Reshaping a Minibinder Against Uracil-DNA Glycosylase

The starting design was a 79-residue minibinder that lay against its target with two helices and the loops beside them. The target was uracil-DNA glycosylase, in a sequence that may represent a single domain.

Target sequence: MSCKWYNLCPLRRYERQGRISGFWADNYCKAAENWKNCKRFQQSQNGVYHPDNMMPDGTIDESLDN

Starting design: SSINDVTPEEAISFFEIVKSDGKSPLELAKEAQGHFRYISPEKLAKIAEDVVKGSKTPEEAAKEFLKEYYAEKAKALNG

Backbone model:
């Protein structure tokens, strides 16, 4: 129903730190109809490296240290 | 704390996925490699095999993993 990597994903740390909002979690990570469209999930599924500050839509948030 | 650190909760979550997901330990370790920088997918999968077999709980596997992970991290930083 949601992304199996939810609790491991670096976005959880950024959320707890107040660095990002719940927008990505609500619209990707926990969204039953959209979690498979997360670029982080797709690249992990294929073993492709992606930085911790890449958001589910594939954009890099350069305000976040990685 | 560094982004290269792994919490006990994150380690346990990985092994719970190994127990429930149905993919092989090696395939799951490769999918998770971006989260665990100081352990190879092969070594991680080796630890995870005991969870699949039922000889270790996710919590027991996480303790073994963290011990090995931080030993490898220390080696990388001292080299």
């Amino acid at each position: 129903m949601s992304c199996k990597w939810y609790n491991l994903c670096p976005l959880r740390r950024y959320e707890r730190q107040g660095r990002i909002s719940g927008f990505w979690a609500d619209n990707y990570c926990k969204a039953a109809e959209n979690w498979k469209n997360c670029k982080r999930f797709q690249q992990s599924q294929n073993g492709v490296y992606h930085p911790d500050n890449m958001m589910p839509d594939g954009t890099i948030d350069e305000s976040l240290d990685n | 704390s560094s982004i290269n650190d792994v919490t006990p909760e994150e380690a346990i979550s990985f092994f719970e996925i190994v127990k429930s997901d149905g993919k092989s330990p090696l395939e799951l370790a490769k999918e998770a490699q971006g989260h665990f920088r100081y352990i190879s997918p092969e070594k991680l999968a080796k630890i995870a095999e005991d969870v699949v077999k039922g000889s270790k709980t996710p919590e027991e596997a996480a303790k073994e993993f963290l011990k090995e992970y931080y030993a490898e991290k220390a080696k990388a930083l001292n080299g």

The structures and the effect of every swap were inferred from computed models of the interface, not measured.

The binder's F14, I17, L28 and A32 gathered around target W5, while its E10, F14 and F36 met target L8. Salt bridges joined binder E10 to target R13, binder D21 and E31 to target K4, and binder R37 to target D52. Each design below made swaps in the binder and was compared with the incumbent, the best design up to that point.

Design 1. K46→R left predicted binding about the same. The position lay in helix 3, where neither lysine nor arginine kept a lasting contact with the target, so the swap had little to act on. The starting design remained the incumbent.

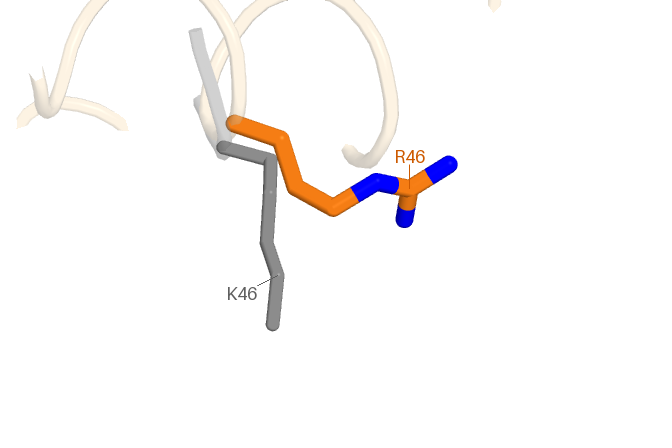
Binder K46→R, with the old side chain gray and the new one orange; target residues, blue in the close-ups, are here too distant to be drawn. Throughout, dashed lines are the polar contacts of just the one model drawn; the text goes by what most predictions agree on, which may be fewer bonds.

Design 2. I17→V/D21→Y, both in helix 1, scored level with the incumbent and was not kept. Valine touched target K4 and W5 as isoleucine had. Tyrosine still rested against target K4 but could not form the aspartate's salt bridge, which suggested that this charge pair was dispensable.

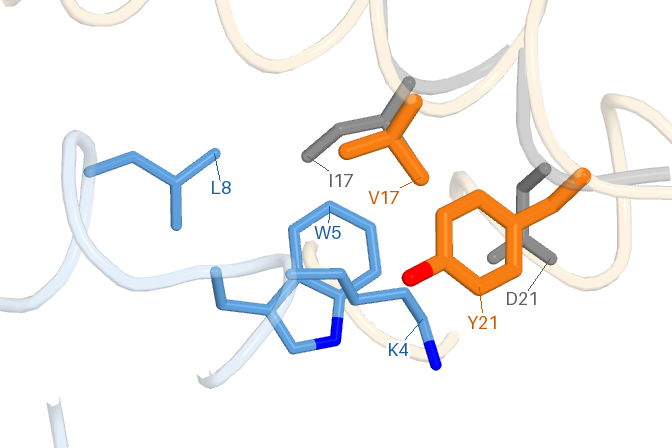
Binder I17→V/D21→Y beside target K4, W5 and L8.

Design 3. D21→N/L28→K was predicted to weaken binding greatly, and the binder could no longer be placed reliably. D21 had paired with target K4, and L28, in helix 2, had lain against target W5. Since design 2 had tolerated losing that salt bridge, the likelier cause was a charged lysine replacing a nonpolar neighbor of the tryptophan, though neither swap was tested alone.

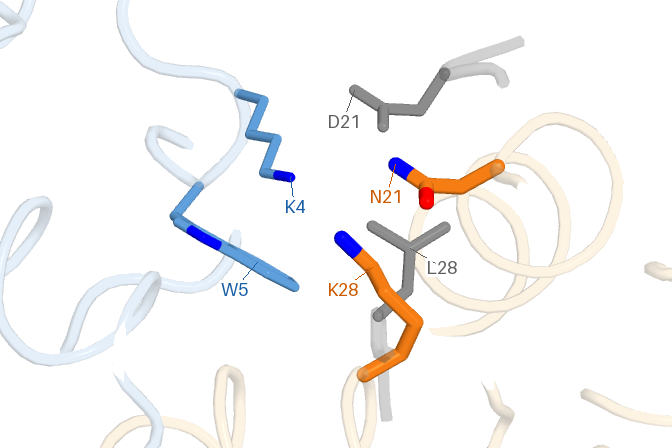
Binder D21→N/L28→K with target K4 and W5.

Design 4. E31→Y was computed to be unfavorable. From helix 2, the glutamate had formed a salt bridge with target K4, touched target W5, S44 and Q45, and hydrogen-bonded to S44 through its backbone. The variant's position on the target was uncertain, so crowding by the large, rigid ring was only a possible explanation.

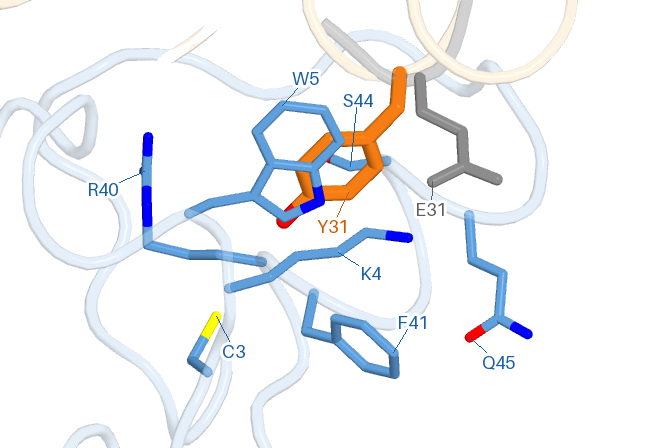
Binder E31→Y, laid onto the earlier pose, among target residues including K4, W5, S44 and Q45.

Design 5. F36→V made little difference to predicted binding and was set aside. In the loop after helix 2, valine preserved the phenylalanine's contact with target L8, so a smaller nonpolar group appeared sufficient. Elsewhere, hydrogen bonds formed to target R40 and S44, while binder I3 parted from target D52 and binder D5 lost its backbone bond to target R13.

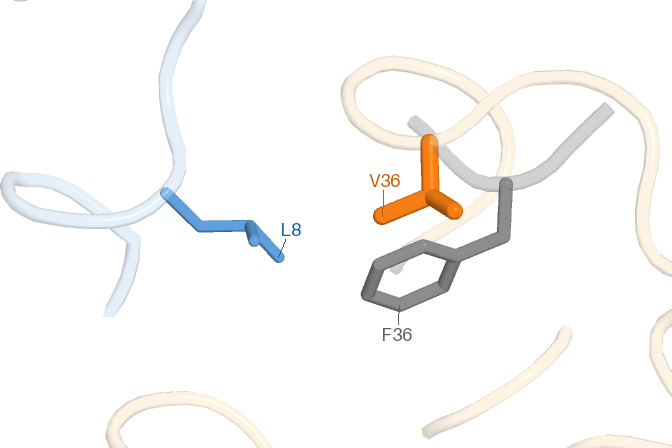
Binder F36→V next to target L8.

Design 6. K19→L/E31→L was predicted to strengthen binding and became the incumbent. Position 19, in helix 1, had no persistent target contact before or after. L31 gave up the salt bridge to target K4 and the contacts with target S44 but stayed against target W5 and Q45. Binder N4 and T7 also reached target R13, although some packing was lost, including that of binder L28 on target W5. Leucine plausibly suited the tryptophan's surroundings better than charged glutamate or bulky tyrosine, but its share of the gain was not isolated.

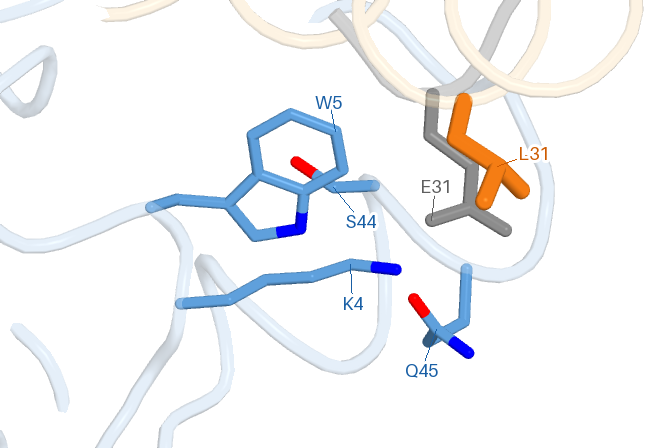
Binder E31→L with target K4, W5, S44 and Q45.

Design 7. D5→N/H35→Q scored above the incumbent, and both swaps were carried forward. In the N-terminal loop, asparagine kept the backbone hydrogen bond to target R13 while removing a negative charge near target D52. In helix 2, H35 had by then been touching target W5 and L8 and bonding to target S44; glutamine bonded instead to the backbone of target L8. Binder I3 gained target N53 and D65, and binder N4 traded its bond to target R13 for one to target Y49. Reduced repulsion, the new bonds, or both could have helped.

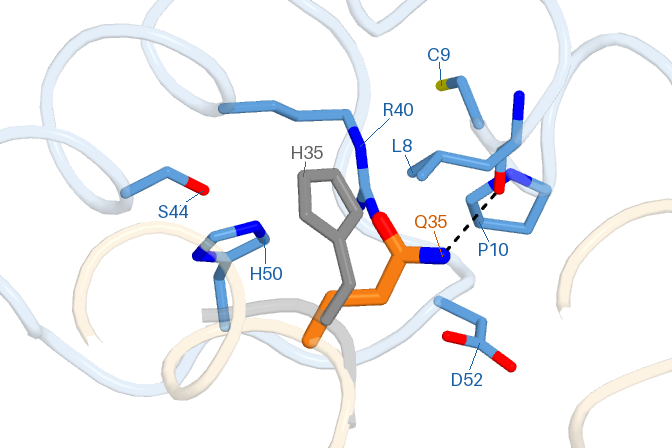
Binder H35→Q among target residues including L8, P10, S44 and H50.

Design 8. S13→W was computed to be favorable and was adopted. The helix 1 serine had touched target N7 and L8, whereas tryptophan touched only N7, perhaps covering it more fully with its broad ring. Binder E9 also formed a salt bridge with target R16, and binder Q35 met target P10, so part of the benefit may have been indirect.

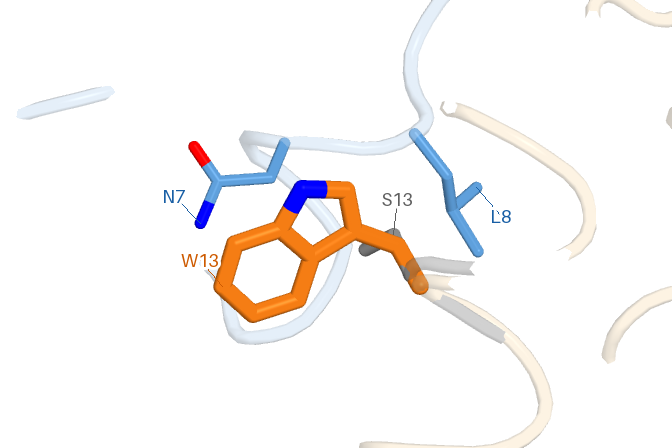
Binder S13→W beside target N7 and L8.

Design 9. With R37→H, binding was predicted to strengthen, giving a new incumbent. Both side chains leaned on target Y49 from the loop after helix 2, so the local contact did not explain the gain. Elsewhere, binder N4 added hydrogen bonds to target D52 and the backbone of target H50, and binder F36 regained target L8. The more compact histidine may have let these loops settle closer.

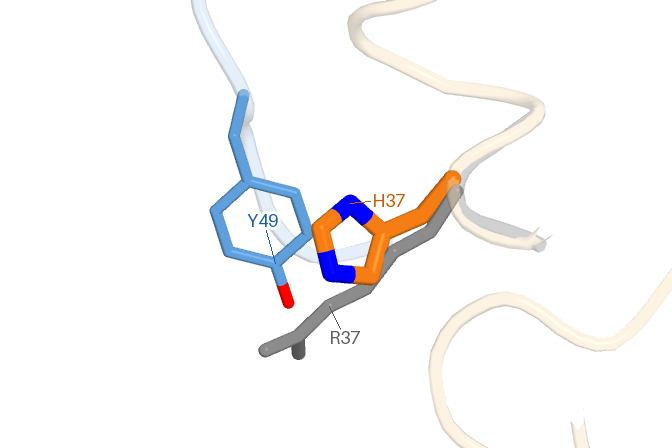
Binder R37→H against target Y49.

Design 10. E9→K/Q35→M scored far below the incumbent. Position 9, in helix 1, no longer had a stable partner, and lysine found none. Methionine lay against target W5, L8 and H50 but lacked the glutamine's hydrogen bond to the L8 backbone and its contact with target P10. Despite new contacts from binder N5 and W13, binder D21, L28 and F36 all lost packing. The missing amide was a plausible cause, though the charge reversal could also have contributed.

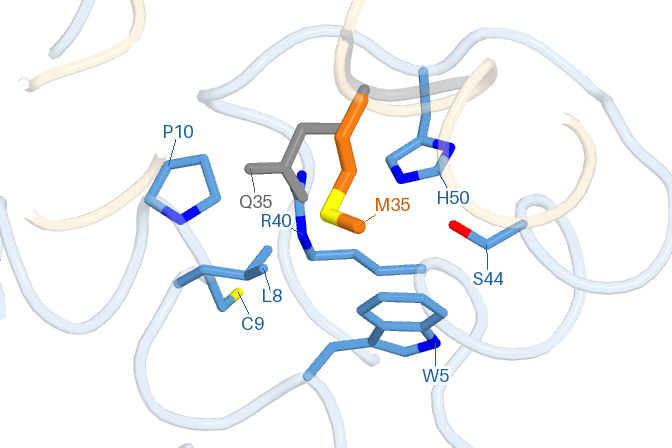
Binder Q35→M among target residues including W5, L8, P10 and H50.

Design 11. N4→K was computed to be strongly unfavorable, leaving no dependable model of the complex. This loop asparagine had nestled against target Y49, P51 and D52, hydrogen-bonding to Y49, D52 and the backbone of target H50. A short amide can both donate and accept hydrogen bonds. The longer lysine side chain can only donate and probably could not reproduce that network, even with an acidic partner nearby.

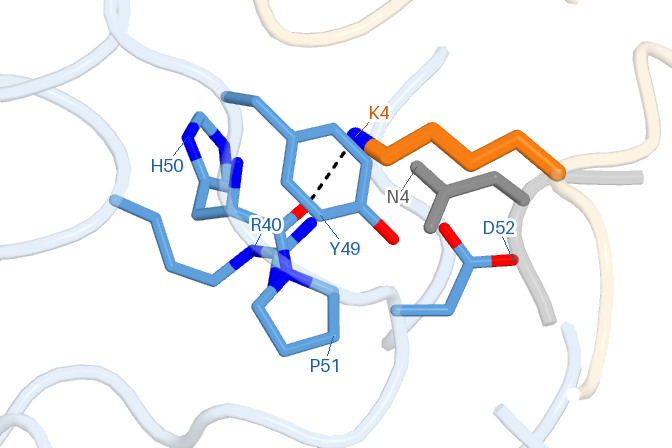
Binder N4→K with target R40, Y49, H50, P51 and D52.

Design 12. E10→I/K30→Y was predicted to weaken binding sharply and yielded no trustworthy placement. E10, in helix 1, had combined packing on target L8 with a salt bridge to target R13, whereas K30, in helix 2, only grazed target S44 and G47. Loss of the charge pair was the more obvious suspect, but the tyrosine could not be excluded.

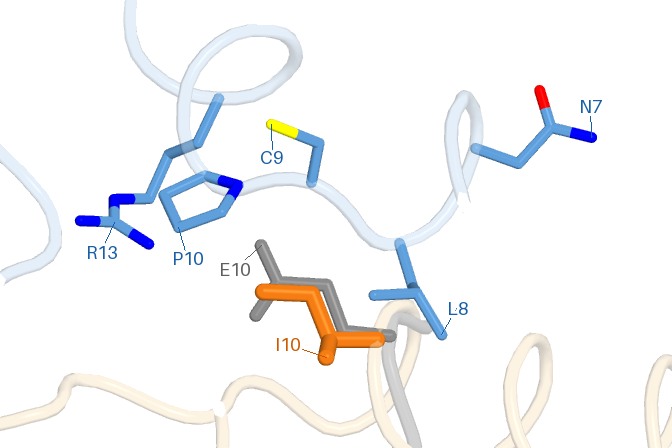
Binder E10→I near target residues including L8, P10 and R13.

Design 13. F36→S scored far below the incumbent. Phenylalanine had rested on target L8, and with serine the binder's position became uncertain. Valine had been tolerated here in design 5, albeit in an earlier background, so the site seemed to need nonpolar bulk more than an aromatic ring. Small, polar serine offered neither.

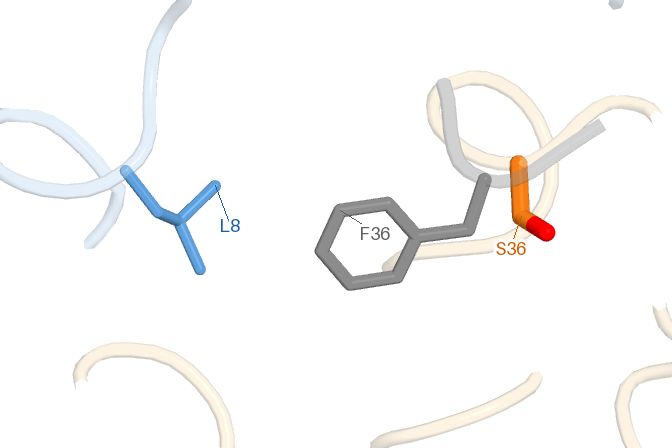
Binder F36→S, laid onto the earlier pose, beside target L8.

Design 14. K30→Q was computed to be roughly neutral, and the incumbent stood. Glutamine brushed target S44 and G47 as lightly as lysine had, as befitted a position at the rim. Binder F36 lost its contact with target L8 at no evident cost, a hint that this contact alone might not explain design 13.

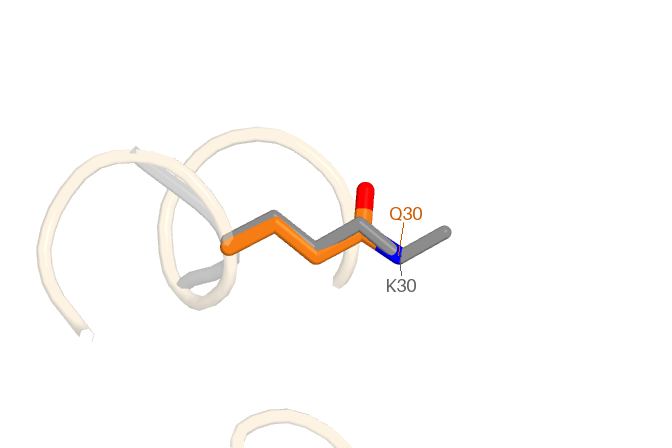
Binder K30→Q, with no target residue near enough to be drawn.

Design 15. For N4→W/E9→G, the prediction was much weaker binding, with no well-defined arrangement of the partners. Tryptophan replaced the small amide that had bonded to target Y49, H50 and D52, and was probably a poor fit there. E9 had no regular contact to lose, but glycine can destabilize a helix, so either swap may have mattered.

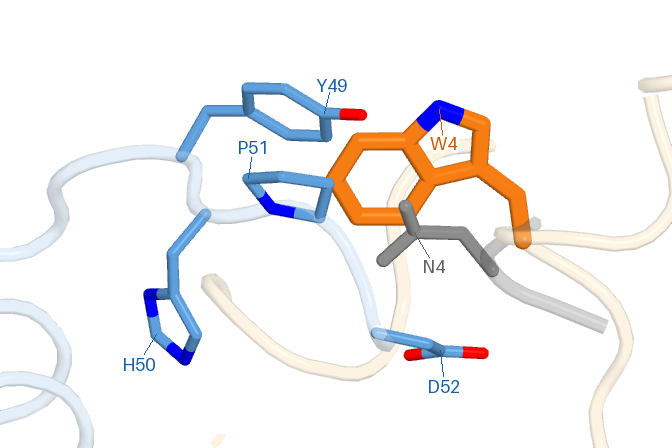
Binder N4→W, laid onto the earlier pose, with target Y49, H50, P51 and D52.

Design 16. N4→L/E10→D was computed to be highly unfavorable, and its contacts could not be reliably assigned. Leucine is close to asparagine in size, but its side chain could offer no hydrogen bonds to target Y49, H50 or D52. Aspartate kept the charge of E10 on a shorter arm that may have fallen short of target R13 and L8. The two effects could not be separated.

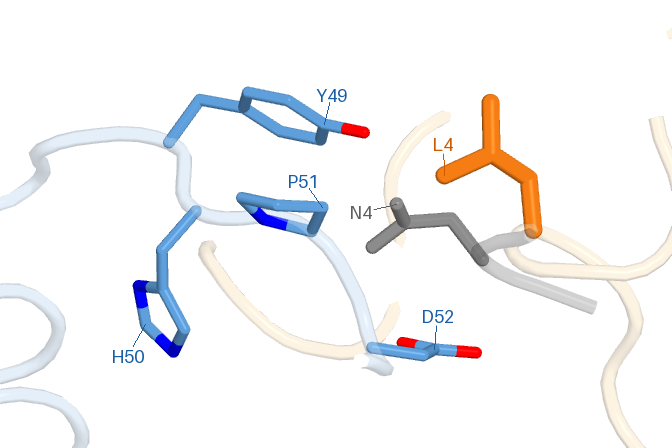
Binder N4→L beside target Y49, H50, P51 and D52.

Design 17. E10→L/W13→S scored far below the incumbent and gave no convincing docked structure. Leucine removed the charge that had paired with target R13, and serine withdrew the ring from target N7. Because the second swap reversed the gain of design 8, the drop could not be assigned to position 10 alone.

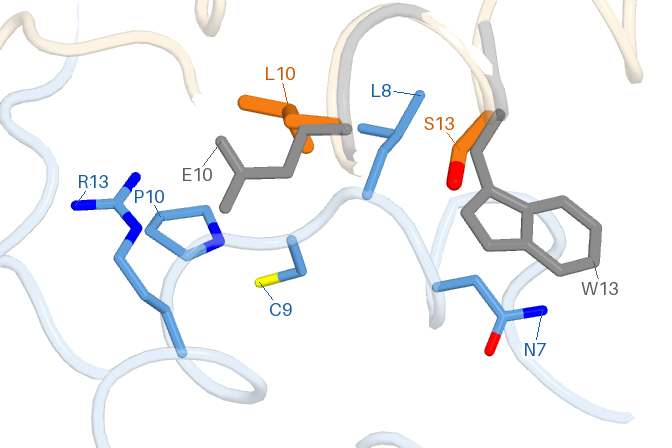
Binder E10→L/W13→S, laid onto the earlier pose, with target residues including N7, L8 and R13.

Design 18. N4→R was predicted to weaken binding severely. Arginine still touched target D52, but the asparagine's network gave way to a hydrogen bond with the backbone of target L8, packing on target P10 and a main-chain bond to target Y49. Its positive charge sat near target R13, and binder I3 lost target P51, N53 and D65. Repulsion and a displaced loop probably outweighed the new contacts.

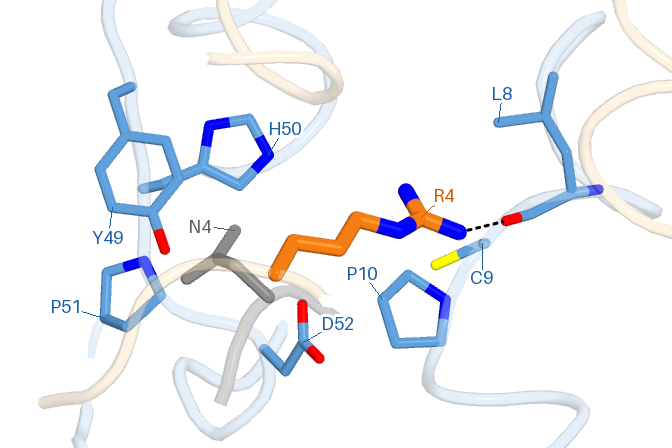
Binder N4→R among target residues including L8, P10, Y49 and D52.

Design 19. N5→K/Q35→S was computed to be very unfavorable, with the binder's placement unresolved. N5 had bonded to target R13 through its backbone, and lysine may have brought a like charge too near that arginine. Serine was probably too short to reach the backbone of target L8 or to touch target P10 as glutamine had. Neither explanation was tested alone.

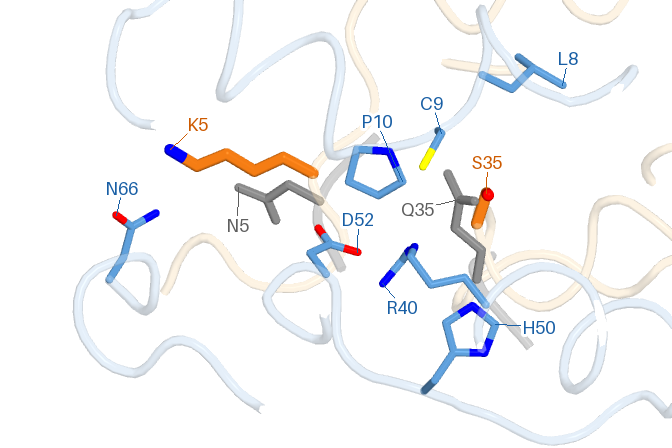
Binder N5→K/Q35→S with target residues including L8, P10, H50 and D52.

The best design overall was design 9, which carried D5→N/S13→W/K19→L/E31→L/H35→Q/R37→H. It scored far above the starting design, and its interface was predicted with confidence.

Final design: SSINNVTPEEAIWFFEIVLSDGKSPLELAKLAQGQFHYISPEKLAKIAEDVVKGSKTPEEAAKEFLKEYYAEKAKALNG

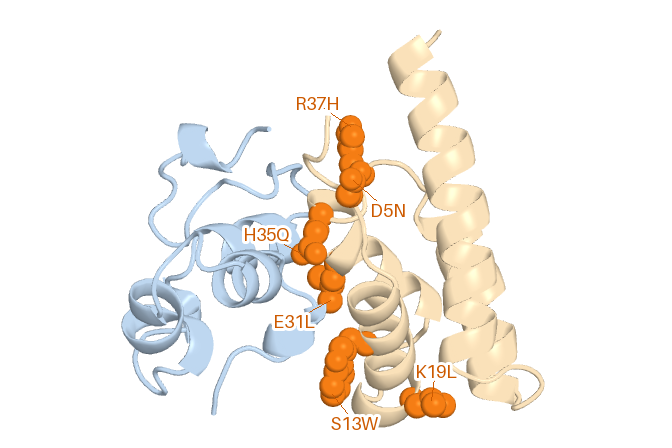
The whole final complex, with the target pale blue, the binder pale orange and the side chains that differ from the start as orange spheres.

The predictions favored a binder that covered target W5 and L8 with nonpolar side chains, supplied here by F14, I17, L28, L31 and F36. At the edges of the interface they favored rings, with binder W13 on target N7 and binder H37 on target Y49. They also favored precisely placed polar groups: asparagine at binder position 4 for the target loop from Y49 to D52, glutamate at 10 for target R13, glutamine at 35 for the backbone of target L8, and neutral asparagine at 5. Among these polar sites, the case for N4 was firmest, since the others were changed only in pairs.

Binder positions 30 and 46 accepted mild swaps, and the salt bridges to target K4 appeared optional. The changes to avoid, by these predictions, were replacing N4, putting tyrosine at 31 and putting serine at 36. On the less certain evidence of paired swaps, so were placing a charge at 28, shortening or neutralizing E10, and removing the amide at 35.